Student: What is the target, and where is its site?

Tutor: It is a HIRAN domain-containing protein from Weissella, possibly just one domain of it. The site spans helices, strands and loops, mixing aromatic and charged side chains. All structures and effects on binding here come from a model's predictions, not from measurement.

Student: This is the target sequence: MTEKFELNPLNSGSALPIELKTNSTALTDLVDDLFGERIYLTHVQVRGYYYLSEENQAYHRAAGLPGNALILRRDKANQFDDYAIKVLDSAEHHIGWVPRNQNHIVARLMDAGKKIAAEARAGNNSLAGELSIDIYLED

And this is the starting binder, an antibody Fv: VH: QVQLVQSGAEVKKPGASVKVSCKGSGYYIADYPMHWVRQAPGQRLEWIGEIALFYGVLKYNQKFKGRVTLTVDISASTAYMELSSLRSEDTAVYYCARQDDKGLIDIWGQGTLVTVSS VL: DVVMTQSPLSLPVTPGEPASISCRSSQSVVSSFGITYLNWYLQKPGQSPQLLIYGASNRYSGVPDRFSGSGSGTDFTLKISRVEAEDVGVYYCMQFLKDPYTFGQGTKVEIK

Backbone model:
């Protein structure tokens, strides 16, 4: 049995602008629309471009197409950051790292066996070696 | 606020070694490359080398390879440059300088005068 | 090694007048993907170098807009539109595309 609900937008300036009137089918559909199967965690600038091989620098520059899927992999061998995370392209070329100041939560989720997705953001300047990515928790 | 504070001036005899320290504050020292640059009196700046622990990079200008050693003590947040077999032409001000994520060498220490004389 | 050559080596200026400093590299300091590995530093009397311009033409944070950089390939220029007393010191170009990283001889800017 599914429930449905209606959104009743309340007046502006309220801390609670939406009243939900439901049956279970509509609520389920709305929650799925609002959250999908992924939970947005953060976005980061991928770092370490200048320390990649020339070949991997080229893959880094190519990875910046908006929505392009990227892979996060724990860099547990890195003795200088216990929470280090490598960023790879879809062919698993190493194209950089998640910054230290943004990696703790993501690394802990990965170590707990959670699936993490990443994709390139719009507006990257590949000529400057810039690569911004969005990071999501998947179901 | 990122700061680099270097050890004080040194006077050495030819053939000795010197170890200059560079204490970084306001950031995690192992995350950012550290460069060393020197300037002899009245001369241009001269790159000595780079240590970048996170990326596994240790580079020396070939002019100094064999005489220079770069290290980092992470717990003390301090980088070191050791130059051995000192000669009078090694008299210079020695700088540490941090490289940021954009590849810019942007934050410099105050410099350490090393004087090599008989 | 990439040799960096600055001109002039000494540049006396009248306050309020423009100044122009040339830097030429013995080989290109532009990568195959178009990133220019050329910085300008100012070393004021008794101080450590401070970054002014990166990537040939980008002002570093806090640098006044009277400073501008231009050029590509092997030929680069730093301009000061109106020299102020605080601008005195030695200006260096630096390349960091090829190891070892190398600096120009310096251009001493002073008030005449």
């Amino acid at each position: 049995m599914t429930e449905k609900f209606e959104l009743n937008p309340l007046n502006s300036g309220s801390a609670l602008p939406i009243e939900l009137k439901t049956n279970s089918t509509a609520l389920t559909d709305l929650v799925d629309d609002l959250f999908g199967e992924r939970i947005y965690l953060t976005h980061v600038q991928v770092r370490g471009y200048y320390y990649l091989s020339e070949e991997n620098q080229a893959y880094h520059r190519a990875a910046g197409l908006p929505g392009n899927a990227l892979i996060l992999r724990r860099d547990k061998a890195n003795q200088f950051d216990d929470y280090a995370i490598k960023v790879l392209d879809s062919a698993e070329h190493h194209i950089g790292w998640v910054p230290r100041n943004q990696n703790h939560i993501v690394a802990r989720l990965m170590d707990a066996g959670k699936k993490i997705a990443a994709e390139a953001r719009a507006g990257n300047n590949s000529l400057a070696g810039e690569l911004s990515i969005d990071i999501y928790l998947e179901d | 606020q990122v700061q680099l504070v270097q050890s004080g001036a040194e006077v050495k005899k030819p053939g000795a070694s010197v170890k200059v320290s560079c204490k970084g504050s306001g950031y995690y020292i192992a995350d950012y490359p550290m460069h060393w640059v020197r300037q002899a009196p009245g001369q241009r700046l001269e790159w000595i080398g780079e240590i970048a622990l996170f990326y596994g990079v240790l580079k020396y200008n070939q002019k100094f390879k064999g005489r220079v050693t770069l290290t980092v003590d992470i717990s003390a947040s301090t980088a070191y440059m050791e130059l051995s077999s000192l000669r009078s032409e090694d008299t210079a001000v020695y700088y540490c300088a941090r490289q940021d994520d954009k590849g810019l060498i942007d934050i410099w220490g105050q410099g350490t005068l090393v004087t090599v004389s008989s | 090694d990439v040799v960096m050559t600055q001109s002039p080596l000494s540049l006396p200026v009248t306050p309020g007048e423009p100044a122009s400093i040339s830097c030429r590299s013995s080989q290109s300091v532009v990568s195959s993907f178009g990133i220019t590995y050329l910085n300008w530093y100012l070393q004021k009397p008794g101080q450590s170098p401070q970054l002014l311009i990166y990537g040939a033409s980008n002002r570093y944070s806090g640098v006044p807009d009277r400073f501008s950089g231009s050029g590509s390939g092997t030929d680069f220029t730093l301009k000061i539109s109106r020299v102020e007393a605080e601008d005195v010191g030695v200006y260096y170009c630096m390349q960091f595309l090829k190891d070892p990283y190398t600096f120009g001889q310096g251009t001493k800017v002073e008030i005449k």

How do we name the residues?

Tutor: H: and L: mark the binder's heavy and light chains, and target residues have no prefix. Numbering runs sequentially along each chain, without an antibody scheme. Each mutant is made from, and compared with, the best design so far: the baseline.

Student: What does L:F33Y in CDR-L1 do?

Tutor: Predicted affinity increases, and this becomes the baseline. The phenylalanine rests against R61, whereas the tyrosine also reaches E54 and A58. Broader coverage of this helical patch may explain the gain, though no hydrogen bond from the added hydroxyl appears.

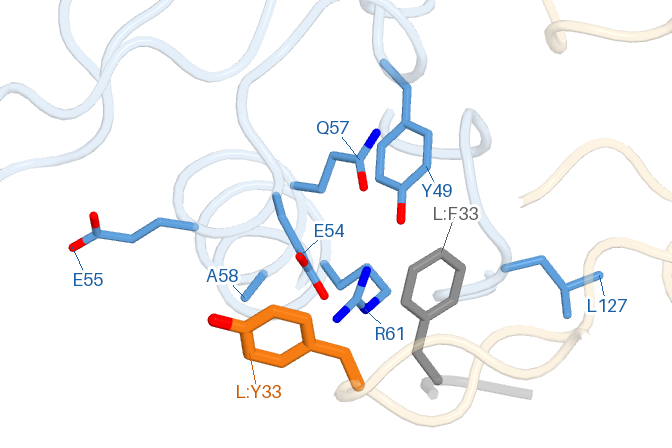
L:F33Y near E54, A58 and R61, with the old side chain gray, the new one orange and target residues blue. Dashes in these pictures mark polar contacts in a single prediction; the text goes by what most predictions agree on, which may be fewer bonds.

Student: And H:A30G in CDR-H1?

Tutor: It is a far poorer predicted binder, so alanine stays. Its methyl group lies against F80, while glycine makes no lasting contact. H:D31 also loses its salt bridge to R47, and H:F54 leaves R47 and N78 for R100. Losing the methyl, or freeing the backbone, probably unsettles the neighbouring contacts.

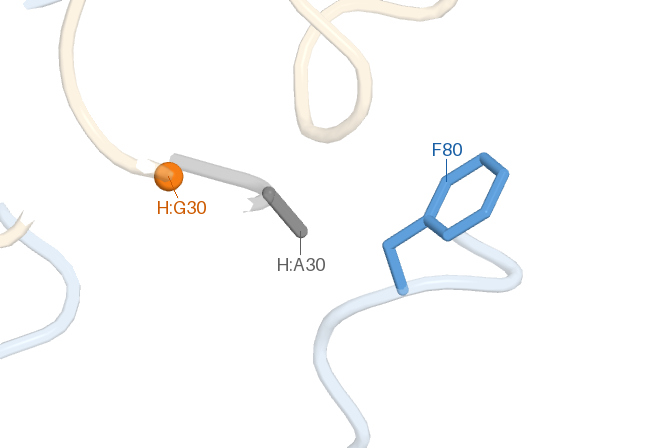
H:A30G beside the target's F80.

Student: How does H:L53E in CDR-H2 fare?

Tutor: Predicted affinity decreases sharply, and leucine is kept. It sits against F80, and a carboxylate is presumably a poor partner for that nonpolar ring. The mutant cannot be placed reliably on the target, so its contacts are unknown.

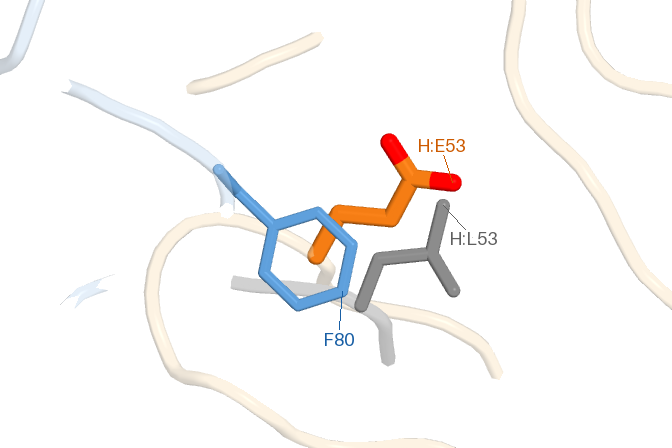
H:L53E with the target's F80.

Student: What about H:P33G in CDR-H1 together with L:S31N and L:I35G in CDR-L1?

Tutor: That mutant is superior by the score, and all three substitutions carry forward. L:S31 only grazes E54, but the longer asparagine packs against it and forms a hydrogen bond, as suits an amide facing a carboxylate. H:G33 only brushes Y51, where proline packs. L:I35 lightly touches Y49, R61 and A128, and glycine keeps just the touch on R61. Nearby, L:Y33 adds E55 and trades its packing on R61 for a backbone hydrogen bond. The bond to E54 is a plausible contributor, but no substitution can be credited alone.

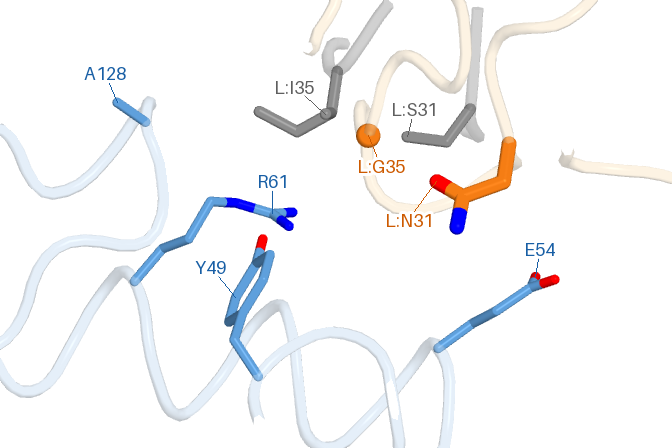
L:I35G and L:S31N with Y49, E54, R61 and A128.

Student: What happens with H:L104Y in CDR-H3?

Tutor: Predicted affinity is about unchanged, so the baseline keeps leucine. Leucine leans on Y50, while tyrosine finds no stable partner. That particular contact seems dispensable.

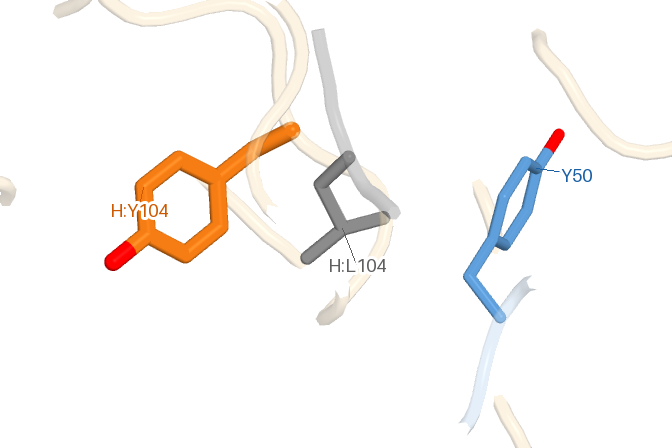
H:L104Y beside the target's Y50.

Student: And H:Y55I in CDR-H2?

Tutor: It is far inferior by the score and is dropped. The tyrosine lies against G48, Y51 and W97, a surface that a short, branched isoleucine probably cannot span. That inference rests on the old contacts, because the mutant's placement is uncertain.

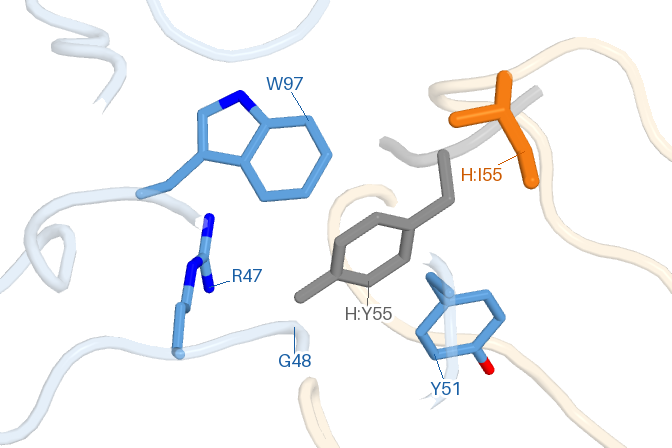
H:Y55I laid onto the earlier design's pose, with R47, G48, Y51 and W97.

Student: What does reversing a charge with H:D31K in CDR-H1 do?

Tutor: Predicted affinity decreases greatly, so aspartate stays. It packs against R47 and R100 and forms salt bridges with both. Lysine retains only packing on R100 and brings positive charge to an already positive patch. The lost charge pairing likely outweighs the new contacts that H:Y28 and H:F54 make with F80.

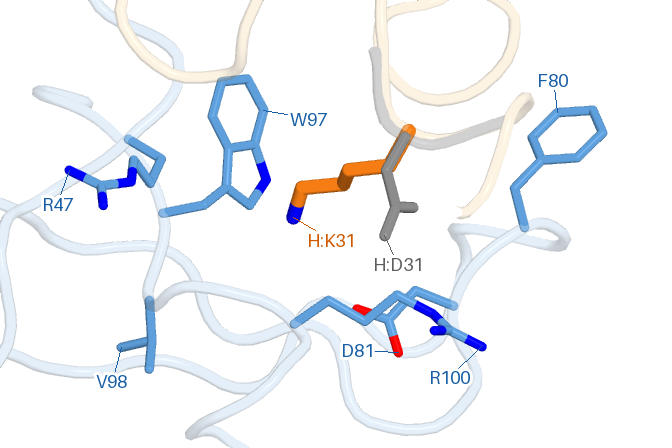
H:D31K among R47, F80, D81 and R100.

Student: Suppose H:Y28F and H:D31L in CDR-H1 are combined with L:Y33R?

Tutor: The result is a much poorer predicted binder, and none is kept. H:F28 gives up the tyrosine's contact with R100 and merely skims F80. H:L31 packs against F80 and R100, with a backbone hydrogen bond to R100, but cannot form the salt bridges. L:R33 abandons E54, E55 and A58 and lies against the like-charged R61. The missing salt bridges echo H:D31K, although the blame cannot be divided.

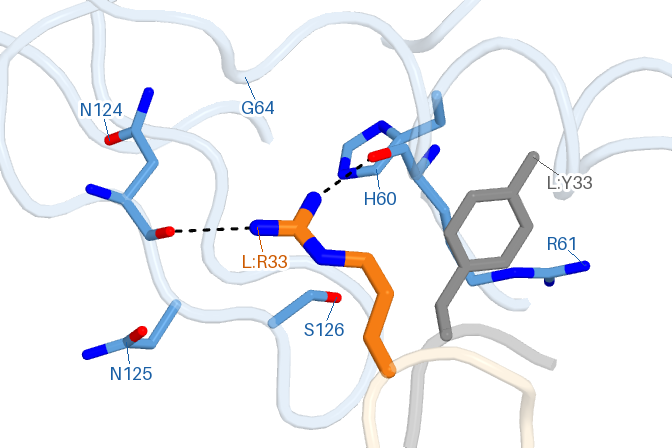
L:Y33R near H60, R61 and N125, with the old binder laid onto the new pose.

Student: How about H:Y28I with H:Q99I and H:K102Y, the latter two in CDR-H3?

Tutor: By the score it is far inferior, and the baseline stands. H:I28 loses touch with R100. H:Q99 hydrogen-bonds to Y51, which an isoleucine side chain cannot do, and H:I99 meets Y50 instead. H:K102 pairs its backbone with those of Y49 and Y50; H:Y102 loses that pairing, hydrogen-bonds to Q45 and rests on Y49 and G129. The whole binder shifts, so the original polar contacts may hold it in register, but no single cause is isolated.

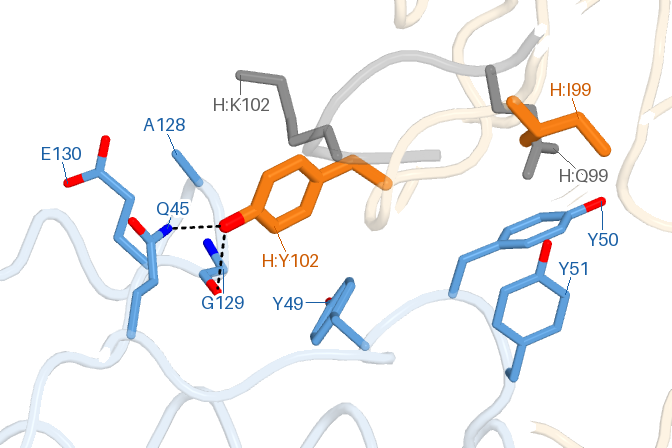
H:K102Y and H:Q99I with Q45, Y49, Y50, Y51 and G129, the old binder laid onto the new pose.

Student: What comes of H:E50N in CDR-H2?

Tutor: It is a better predicted binder and becomes the baseline. Glutamate hydrogen-bonds to Y51, while asparagine has no persistent target contact, and H:V57 loses Y51 too. Meanwhile the framework residue L:Y54 gains packing on Y50 and a hydrogen bond to E130. The local contacts do not explain the gain; perhaps removing a charge makes this surface less costly to bury.

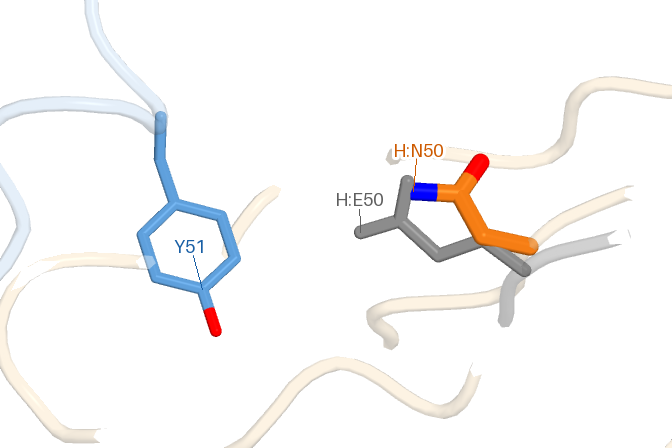
H:E50N beside the target's Y51.

Student: And H:Y32L in CDR-H1?

Tutor: The two are about level by the score, so tyrosine remains. Either side chain only grazes Y51, which suggests that the ring contributes little. Elsewhere, packing on R47 passes from H:D31 to H:D101, and H:K102 loses G129.

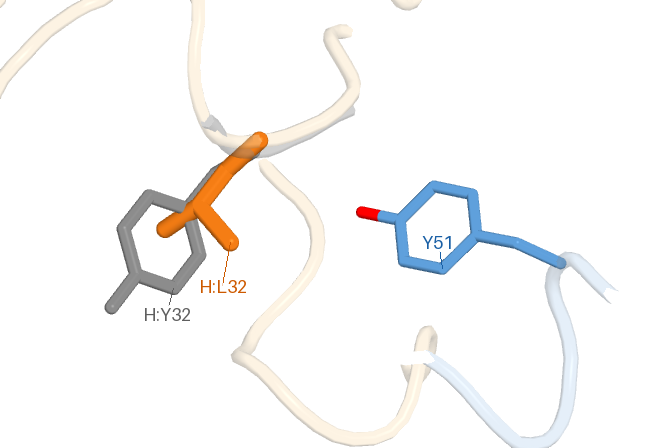
H:Y32L with the target's Y51.

Student: What is the effect of L:F96W in CDR-L3?

Tutor: There is a large decrease in predicted affinity, and phenylalanine stays. Both rings contact Y50, but with tryptophan the binder shifts. H:D31 and H:F54 stop packing on R47, and H:Y55 loses its hydrogen bond to it. The larger ring probably does not fit the original arrangement, and a new salt bridge from H:D101 to R47 does not compensate.

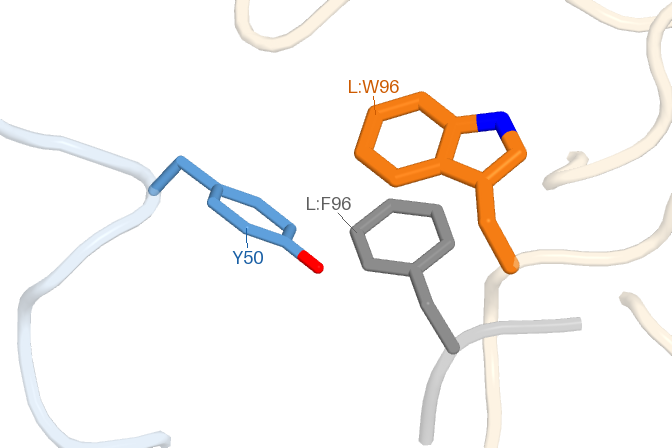
L:F96W beside the target's Y50.

Student: What if L:Y33F restores the starting residue in CDR-L1?

Tutor: Predicted affinity hardly moves, and the baseline keeps tyrosine. Phenylalanine now makes the same contacts with E54, E55 and A58, and the same backbone hydrogen bond to R61. The hydroxyl therefore looks unnecessary here. Tyrosine's earlier advantage may depend on surroundings that have since changed.

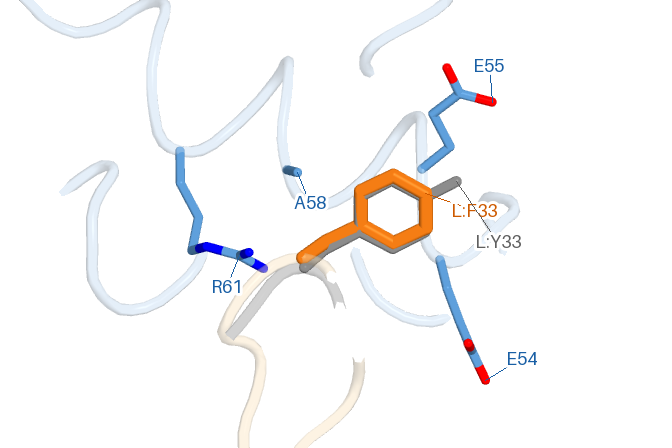
L:Y33F with E54, E55, A58 and R61.

Student: And H:L53F in CDR-H2 with H:D101R and H:G103S in CDR-H3?

Tutor: This is a far poorer predicted binder, and it is set aside. In the baseline, H:L53 meets F80, H:D101 pairs backbone to backbone with G48, and H:G103 brushes Y50 and Y51. The mutant has no trustworthy bound structure. Added bulk, or an arginine near R47, could be responsible, but these possibilities cannot be separated.

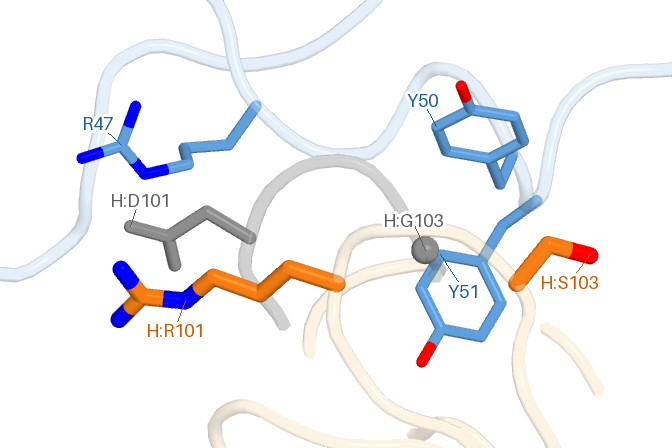
H:D101R and H:G103S with R47, Y50 and Y51.

Student: Which design is best overall?

Tutor: The one carrying H:P33G, H:E50N, L:S31N, L:F33Y and L:I35G. It is a far better predicted binder than the start, with a confidently modelled interface. Its sequence is: VH: QVQLVQSGAEVKKPGASVKVSCKGSGYYIADYGMHWVRQAPGQRLEWIGNIALFYGVLKYNQKFKGRVTLTVDISASTAYMELSSLRSEDTAVYYCARQDDKGLIDIWGQGTLVTVSS VL: DVVMTQSPLSLPVTPGEPASISCRSSQSVVNSYGGTYLNWYLQKPGQSPQLLIYGASNRYSGVPDRFSGSGSGTDFTLKISRVEAEDVGVYYCMQFLKDPYTFGQGTKVEIK

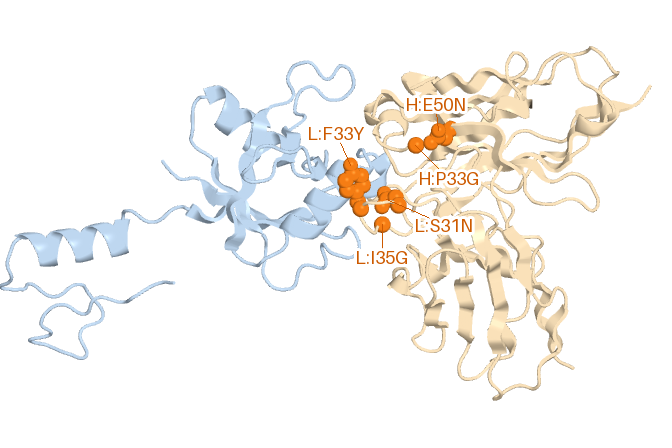
The final complex, with the target pale blue, the binder pale orange and side chains that differ from the start as orange spheres.

Student: So what does this target want from a binder?

Tutor: The predictions favor an acidic side chain at H:D31, facing R47 and R100, and nonpolar contact with F80 from H:A30 and H:L53. They favor an aromatic ring at H:Y55, against G48, Y51 and W97. Its neighbour H:F54 also packs broadly, though it is never varied.

Around Y49, Y50 and Y51, the favored design keeps hydrogen bonds from H:Q99 and the backbone of H:K102, phenylalanine at L:F96, and neutral H:N50 in place of glutamate. On the helical patch, it has either tyrosine or phenylalanine at light-chain position 33 and an amide at L:N31, the latter supported only alongside the accompanying glycines. H:Y32 and H:L104 each tolerate the replacement tried.

The predictions argue against positive charge facing the arginines, an acid or a missing methyl beside F80, isoleucine in place of the H:Y55 ring, and extra bulk at L:F96.